Q: What surface does this nanobody cover on its target, the phage gp6-like head-tail connector protein from Bacillus?

A: It covers a helical face and a neighboring loop. Structures and binding changes alike are computed predictions, not measurements.

Q: The target is: MALTLDEAKEYLRIDGDEDDNLVSFFISAAAKHMENAGVKDTESDLYKMAALIYVADAYENRTTANSGTKIAGMILQLR

The starting nanobody is: QVQLQESGGGLVQPGGSLRLSCAASGFTSDDYYESWVRQAPGEGREWVSSIIADDGSTYYADSVKGRFTIARDNVKNTLYLLMDSLKSDDTAVYYCARNDFGSLQSSWGQGTQVTVSS

A model of the two together, with the target as the first chain:
Amino acid sequence: MALTLDEAKEYLRIDGDEDDNLVSFFISAAAKHMENAGVKDTESDLYKMAALIYVADAYENRTTANSGTKIAGMILQLR
Amino acid sequence: QVQLQESGGGLVQPGGSLRLSCAASGFTSDDYYESWVRQAPGEGREWVSSIIADDGSTYYADSVKGRFTIARDNVKNTLYLLMDSLKSDDTAVYYCARNDFGSLQSSWGQGTQVTVSS
Repeated sequence: MALTLDEAKEYLRIDGDEDDNLVSFFISAAAKHMENAGVKDTESDLYKMAALIYVADAYENRTTANSGTKIAGMILQLR
Repeated sequence: QVQLQESGGGLVQPGGSLRLSCAASGFTSDDYYESWVRQAPGEGREWVSSIIADDGSTYYADSVKGRFTIARDNVKNTLYLLMDSLKSDDTAVYYCARNDFGSLQSSWGQGTQVTVSS
């Protein structure tokens, strides 16, 4: 299940729309990271939770440098 | 390790245009994104634009959308930011950054100064 912008904003408790493009970018980066790591199961709740954790880390840090580390164990289960 | 070097900054009048370049050298892969981030004096870093290498998807902050264009020349391994309709609020040091997907580190350039003043 693809993570939506509204779902990410609800998780992050973002009330405005001024960061919508940044969050959308991080959602795409999360998907690309998981695809590149060999994730095959994109339809599970675990996939969506991994994407949320990745995006939350990237948003708080304004970078994805460590976001993949946060979800490494979940990636193994999604292969 | 990718090394990044920005260039093309300078002094320009409001309404003017500049093109920033970010030359990359070192190891390259197909699975990365690149970003422009700017920092005005006394402010935090502000994300400006990103491009995802494999599909060319581009993303822009609302403050620059319609005025700035991110583009990449894969032959020259160079990222560009084409800035039009510049405003005083665009005055900042502009950094390029690159993140390889799966990497634990970002690569950053040293920045190039853009000054928009009347």

Numbering sequentially along each chain, where do they meet?

A: The binder's Tyr33, Ser50, Ile52 and Tyr59 surround target Phe25, while its Asp54 and Asp55 form salt bridges with target Lys32. CDR3 reaches both the helix and the loop around target Thr63.

Q: In CDR2, Ile52 rests against target Phe25. What does Ile52→Met do?

A: Predicted binding is about the same, so the start remains the running best. Methionine also reaches target Ser28 and Lys32, but the extra reach of this flexible chain brings no evident benefit.

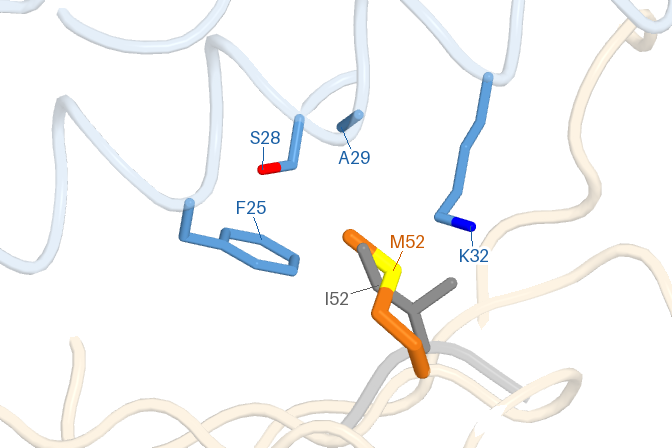
Ile52→Met, old side chain gray and new orange, with target Phe25, Ser28, Ala29 and Lys32 in blue. Only one of the repeated predictions is pictured each time, with dashes for its possible hydrogen bonds; a bond that most other predictions lack is treated as absent in the text.

Q: And Ser103→Arg in CDR3, where serine only grazes target Ala65?

A: The change is computed to be neutral and is not kept. Arginine merely brushes target His33, suggesting a peripheral position.

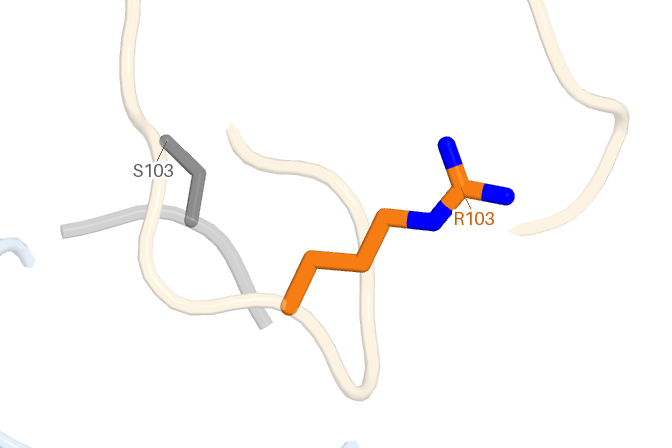
Ser103→Arg, with no target residue near enough to draw.

Q: Ser35 in CDR1 skims target Phe25, and Asn99 in CDR3 skims target Thr63, Thr64 and Ala65. What about Ser35→Asn + Asn99→Phe?

A: This mutant is expected to bind much as before, and the start stands. Both new side chains stay at the fringe, so the added ring probably buries little surface.

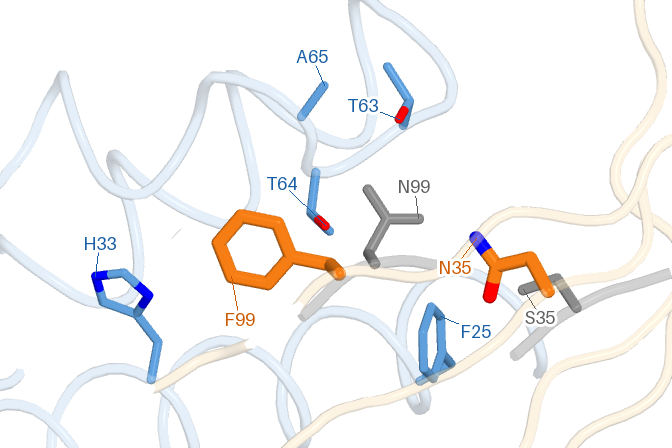
Ser35→Asn + Asn99→Phe, with target Phe25, His33, Thr63, Thr64 and Ala65.

Q: CDR3's Phe101 lies against target Ala29, Lys32 and His33. How does Ser35→Asn + Phe101→Tyr fare?

A: It is expected to be a weaker binder and is dropped. No reliable binding arrangement emerges. Asn35 is tolerated in the previous pair, which casts suspicion on the new hydroxyl, but neither change is tested alone.

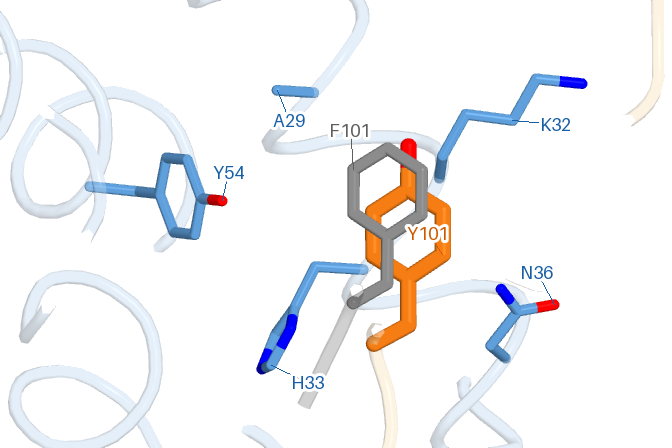
Phe101→Tyr, with target Ala29, Lys32, His33 and Asn36.

Q: What of Ser50→Gly + Asn99→Asp? Ser50 in CDR2 contacts target Phe25, and Asn99 borders the target loop.

A: The pair is computed to be unfavorable, so it is set aside. The binder cannot be placed with confidence, leaving no contacts to explain why.

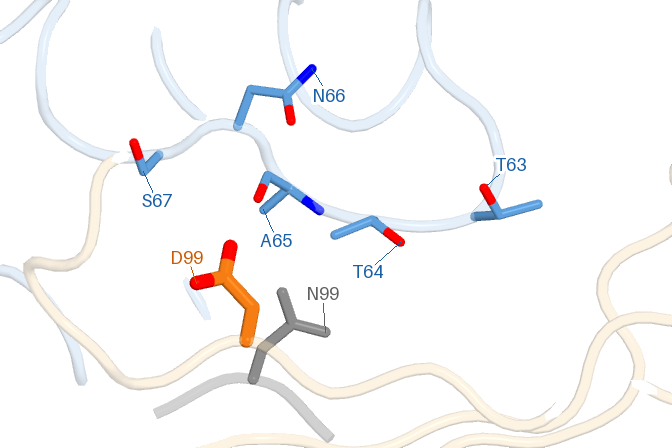
Asn99→Asp, with target Thr63, Thr64 and Ala65.

Q: Back at Ile52, on target Phe25, what happens with Ile52→Phe?

A: The mutant is expected to be a much stronger binder and becomes the running best. Phe52 covers target Phe25, Ser28, Ala29 and Lys32, although binder Gly102 loses its backbone hydrogen bond to target His33. A rigid, nonpolar ring probably fits this helical face more snugly than methionine, which misses Ala29.

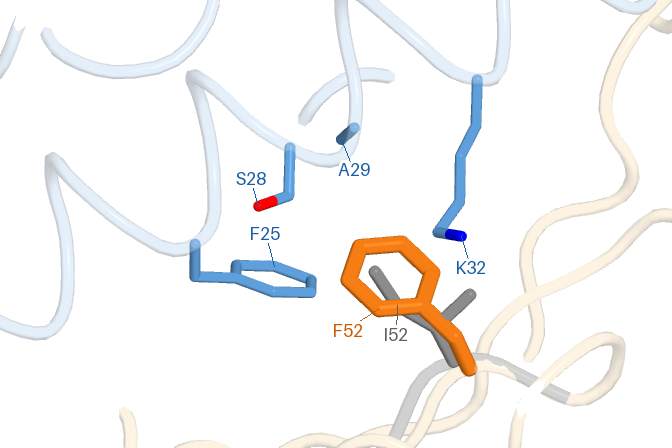
Ile52→Phe, with target Phe25, Ser28, Ala29 and Lys32.

Q: Phe101 now touches target Ala29, Lys32, His33 and Asn36. What does Phe101→Leu do?

A: Computed binding hardly moves, and Phe101 stays. Leucine keeps the first three contacts, and its backbone hydrogen-bonds to target Asn36. Hydrophobic bulk seems sufficient here, aromatic or not.

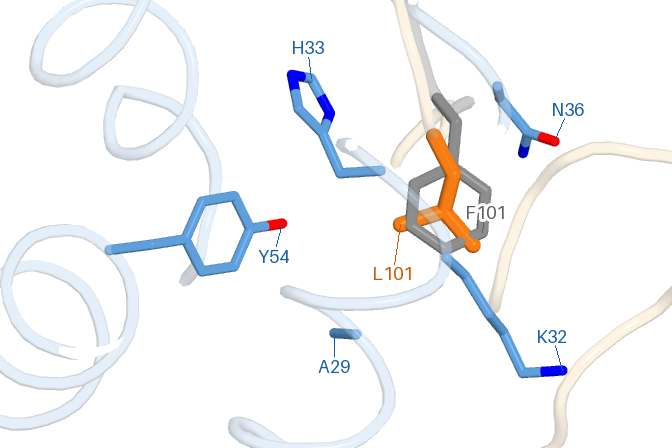
Phe101→Leu, with target Ala29, Lys32, His33 and Asn36.

Q: Asp55 in CDR2 pairs with target Lys32. How about Asp55→Thr?

A: A weaker binder is expected, so aspartate remains. Thr55 has no lasting target contact, and binder Tyr59 loses its hydrogen bond to target Ser28. The likely cost is removing a negative charge beside the lysine.

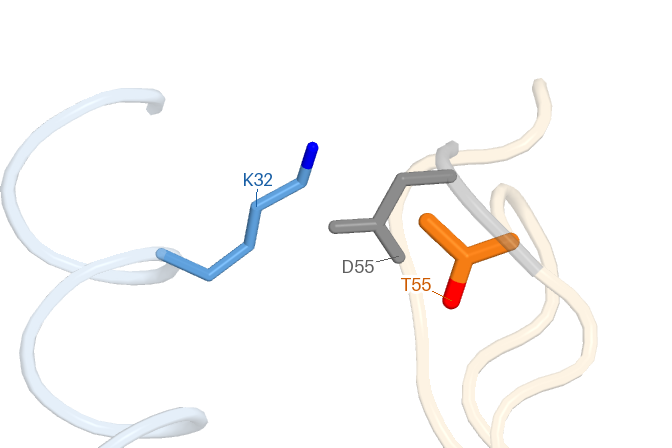
Asp55→Thr, with target Lys32.

Q: And Asp55→Arg + Phe101→Trp, changing both that salt bridge partner and the ring beside target His33?

A: This is computed to be highly unfavorable and is discarded. Arg55 finds no stable partner, Trp101 keeps the old ring's contacts, and binder Phe52 loses target Ala29 and Lys32. Repulsion from the lysine is plausible, as is crowding by tryptophan, but their shares cannot be separated.

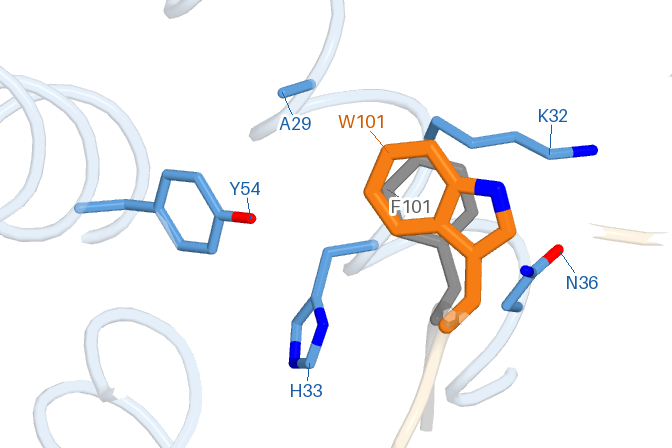
Phe101→Trp, with target Ala29, Lys32, His33 and Asn36.

Q: In the running best, CDR3's Ser106 lightly touches target Thr63 and Ala65. What comes of Ser106→Tyr?

A: The change is computed to be favorable and joins Phe52 in the running best. Tyrosine lies against both residues and hydrogen-bonds to Thr63, while the backbone of binder Gly102 gains a hydrogen bond to target Asn36. Fuller coverage of the loop may help in this setting.

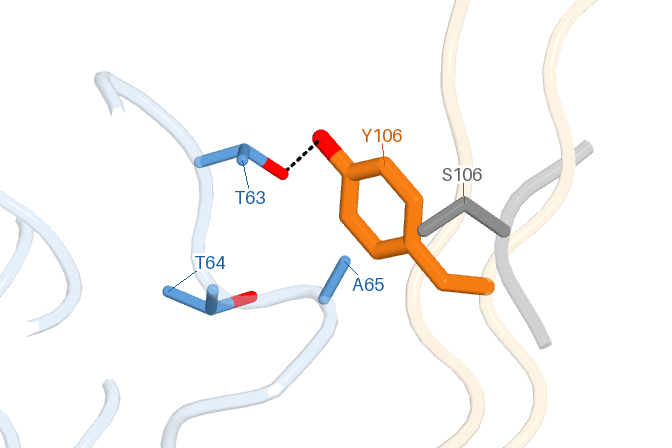
Ser106→Tyr, with target Thr63, Thr64 and Ala65.

Q: What about Ser35→Tyr, where serine just reaches target Phe25?

A: That mutant is expected to be a far weaker binder, and serine stays. Tyr35 only grazes target Thr63 and Thr64, binder Tyr106 stops packing against Thr63, and hydrogen bonds to target Asn36 disappear. The large ring probably displaces its neighbors.

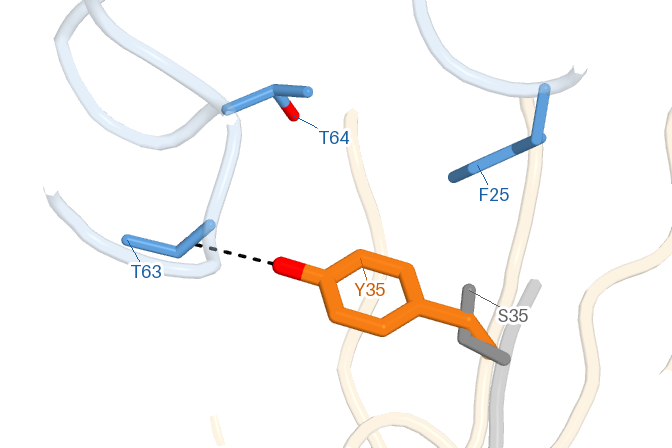
Ser35→Tyr, with target Phe25, Thr63 and Thr64.

Q: CDR1's Tyr33 contacts target Phe25, Ala29 and Thr64, and both it and binder Asn99 now hydrogen-bond to Thr64. What does Tyr33→Phe + Asn99→Gln give?

A: It is expected to be a stronger binder, and both changes enter the running best. Phe33 keeps the packing without the hydrogen bond, while Gln99 still bonds to target Thr64. Shedding a hydroxyl may make burial easier, or the longer amide may sit more comfortably, but neither change can be credited alone.

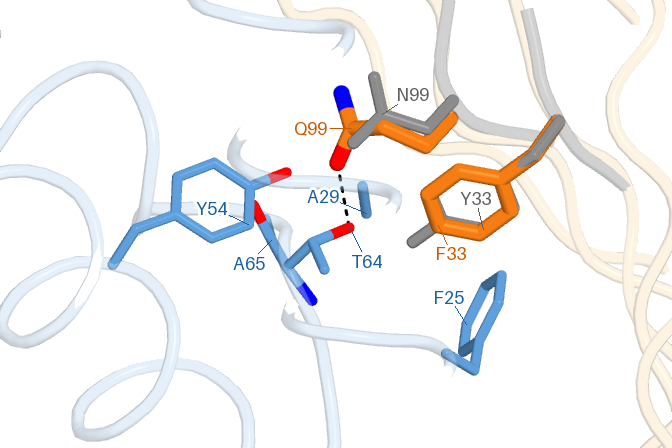
Tyr33→Phe + Asn99→Gln, with target Phe25, Ala29 and Thr64.

Q: Phe52 spans the target helix from Phe25 to Lys32, and CDR3's Leu104 brushes target His33 and Thr69. How does Phe52→Tyr + Leu104→Asn do?

A: The pair is computed to be very unfavorable and is not carried forward. The modelled complex is too uncertain to read. Both changes add polarity, and either could be responsible.

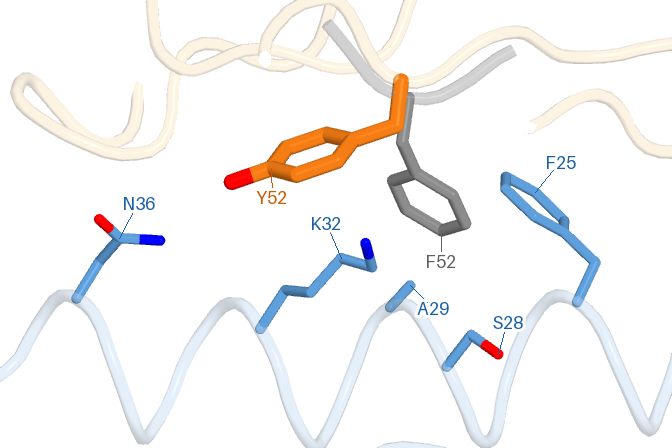
Phe52→Tyr, with target Phe25, Ser28, Ala29 and Lys32.

Q: Tyr106 rests on target Thr63 and Ala65. What about Tyr106→Trp?

A: A much weaker binder is expected, so tyrosine stays. Tryptophan holds only Ala65, and binder Phe33 loses target Ala29. The double ring may be too bulky to sit beside the loop without shifting the binder.

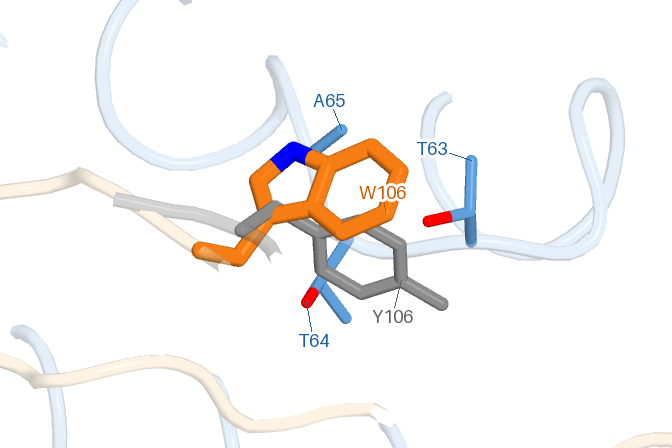
Tyr106→Trp, with target Thr63, Thr64 and Ala65.

Q: CDR2's Tyr59 lies on target Ser24 and Phe25 and hydrogen-bonds to target Ser28. What follows from Tyr59→Glu?

A: It is computed to be strongly unfavorable and is dropped. Glutamate touches target Asn21 and Phe25 but loses both serines, and binder Asp55 loses its salt bridge to target Lys32. The ring probably helps seat CDR2 in a way a flexible, charged chain cannot.

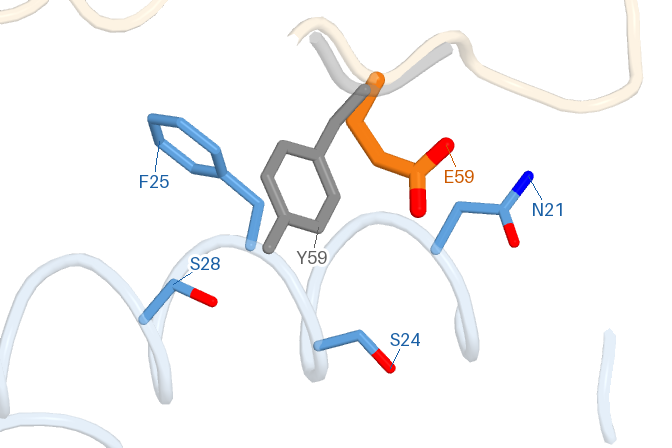
Tyr59→Glu, with target Asn21, Ser24, Phe25 and Ser28.

Q: And Phe52→Arg, replacing the ring over target Phe25, Ser28, Ala29 and Lys32?

A: This mutant is expected to be a far weaker binder, leaving the running best unchanged. No dependable placement is predicted. Arginine presumably gives up the nonpolar fit while bringing positive charge near the lysine.

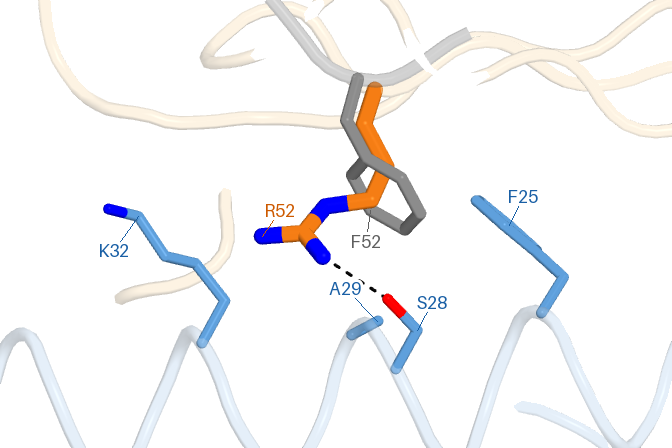
Phe52→Arg, with target Phe25, Ser28, Ala29 and Lys32.

Q: What does Tyr106→Ser do, removing the ring from target Thr63 and Ala65?

A: Predicted binding is essentially unchanged, and Tyr106 is retained. Serine contacts only Ala65. Tyrosine's earlier advantage apparently depends on context and may fade once Phe33 and Gln99 are in the binder, though the contacts do not show why.

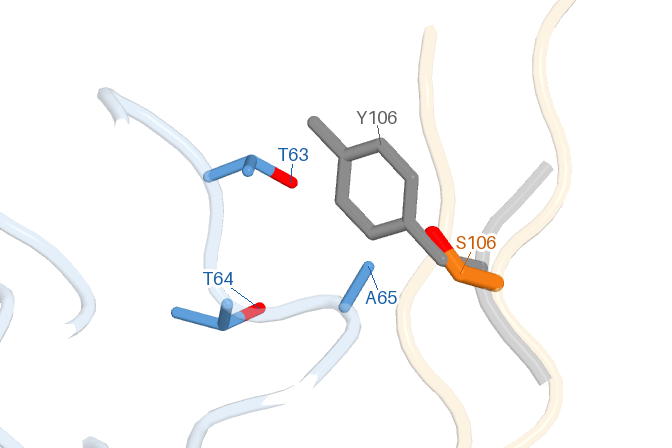
Tyr106→Ser, with target Thr63, Thr64 and Ala65.

Q: Which design is best overall?

A: The one carrying Tyr33→Phe + Ile52→Phe + Asn99→Gln + Ser106→Tyr. It is expected to be a much stronger binder than the start, and its interface is confidently predicted.

Its sequence is: QVQLQESGGGLVQPGGSLRLSCAASGFTSDDYFESWVRQAPGEGREWVSSIFADDGSTYYADSVKGRFTIARDNVKNTLYLLMDSLKSDDTAVYYCARQDFGSLQYSWGQGTQVTVSS

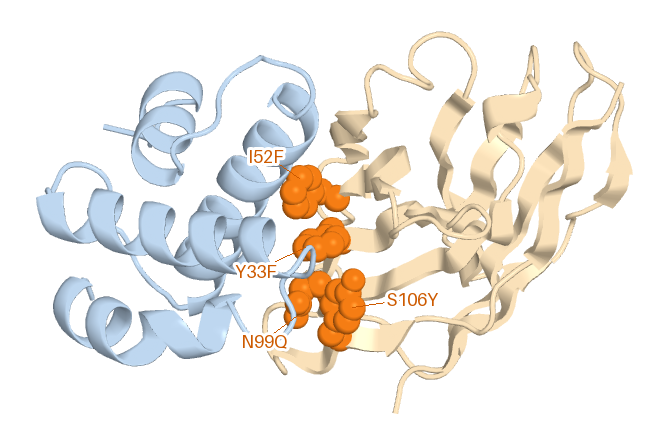
The whole final complex, target pale blue and binder pale orange, with side chains that differ from the start as orange spheres.

Q: What does this target want from a binder?

A: The predictions favor aromatic packing around target Phe25. Binder Phe52 gives the clearest gain, alongside Phe33, Tyr59 and the framework's Trp47. They also favor negative charge facing target Lys32, supplied by binder Asp54 and Asp55, and a hydrophobic phenylalanine or leucine at binder position 101. At the target loop, the favored design pairs binder Phe33 with Gln99, whose amide bonds to target Thr64. With that pair present, either tyrosine or serine serves at 106.

In the binder, the predictions argue against charged replacements at 52 or 59, losing the acid at 55, and oversized rings such as tyrosine at 35 or tryptophan at 106.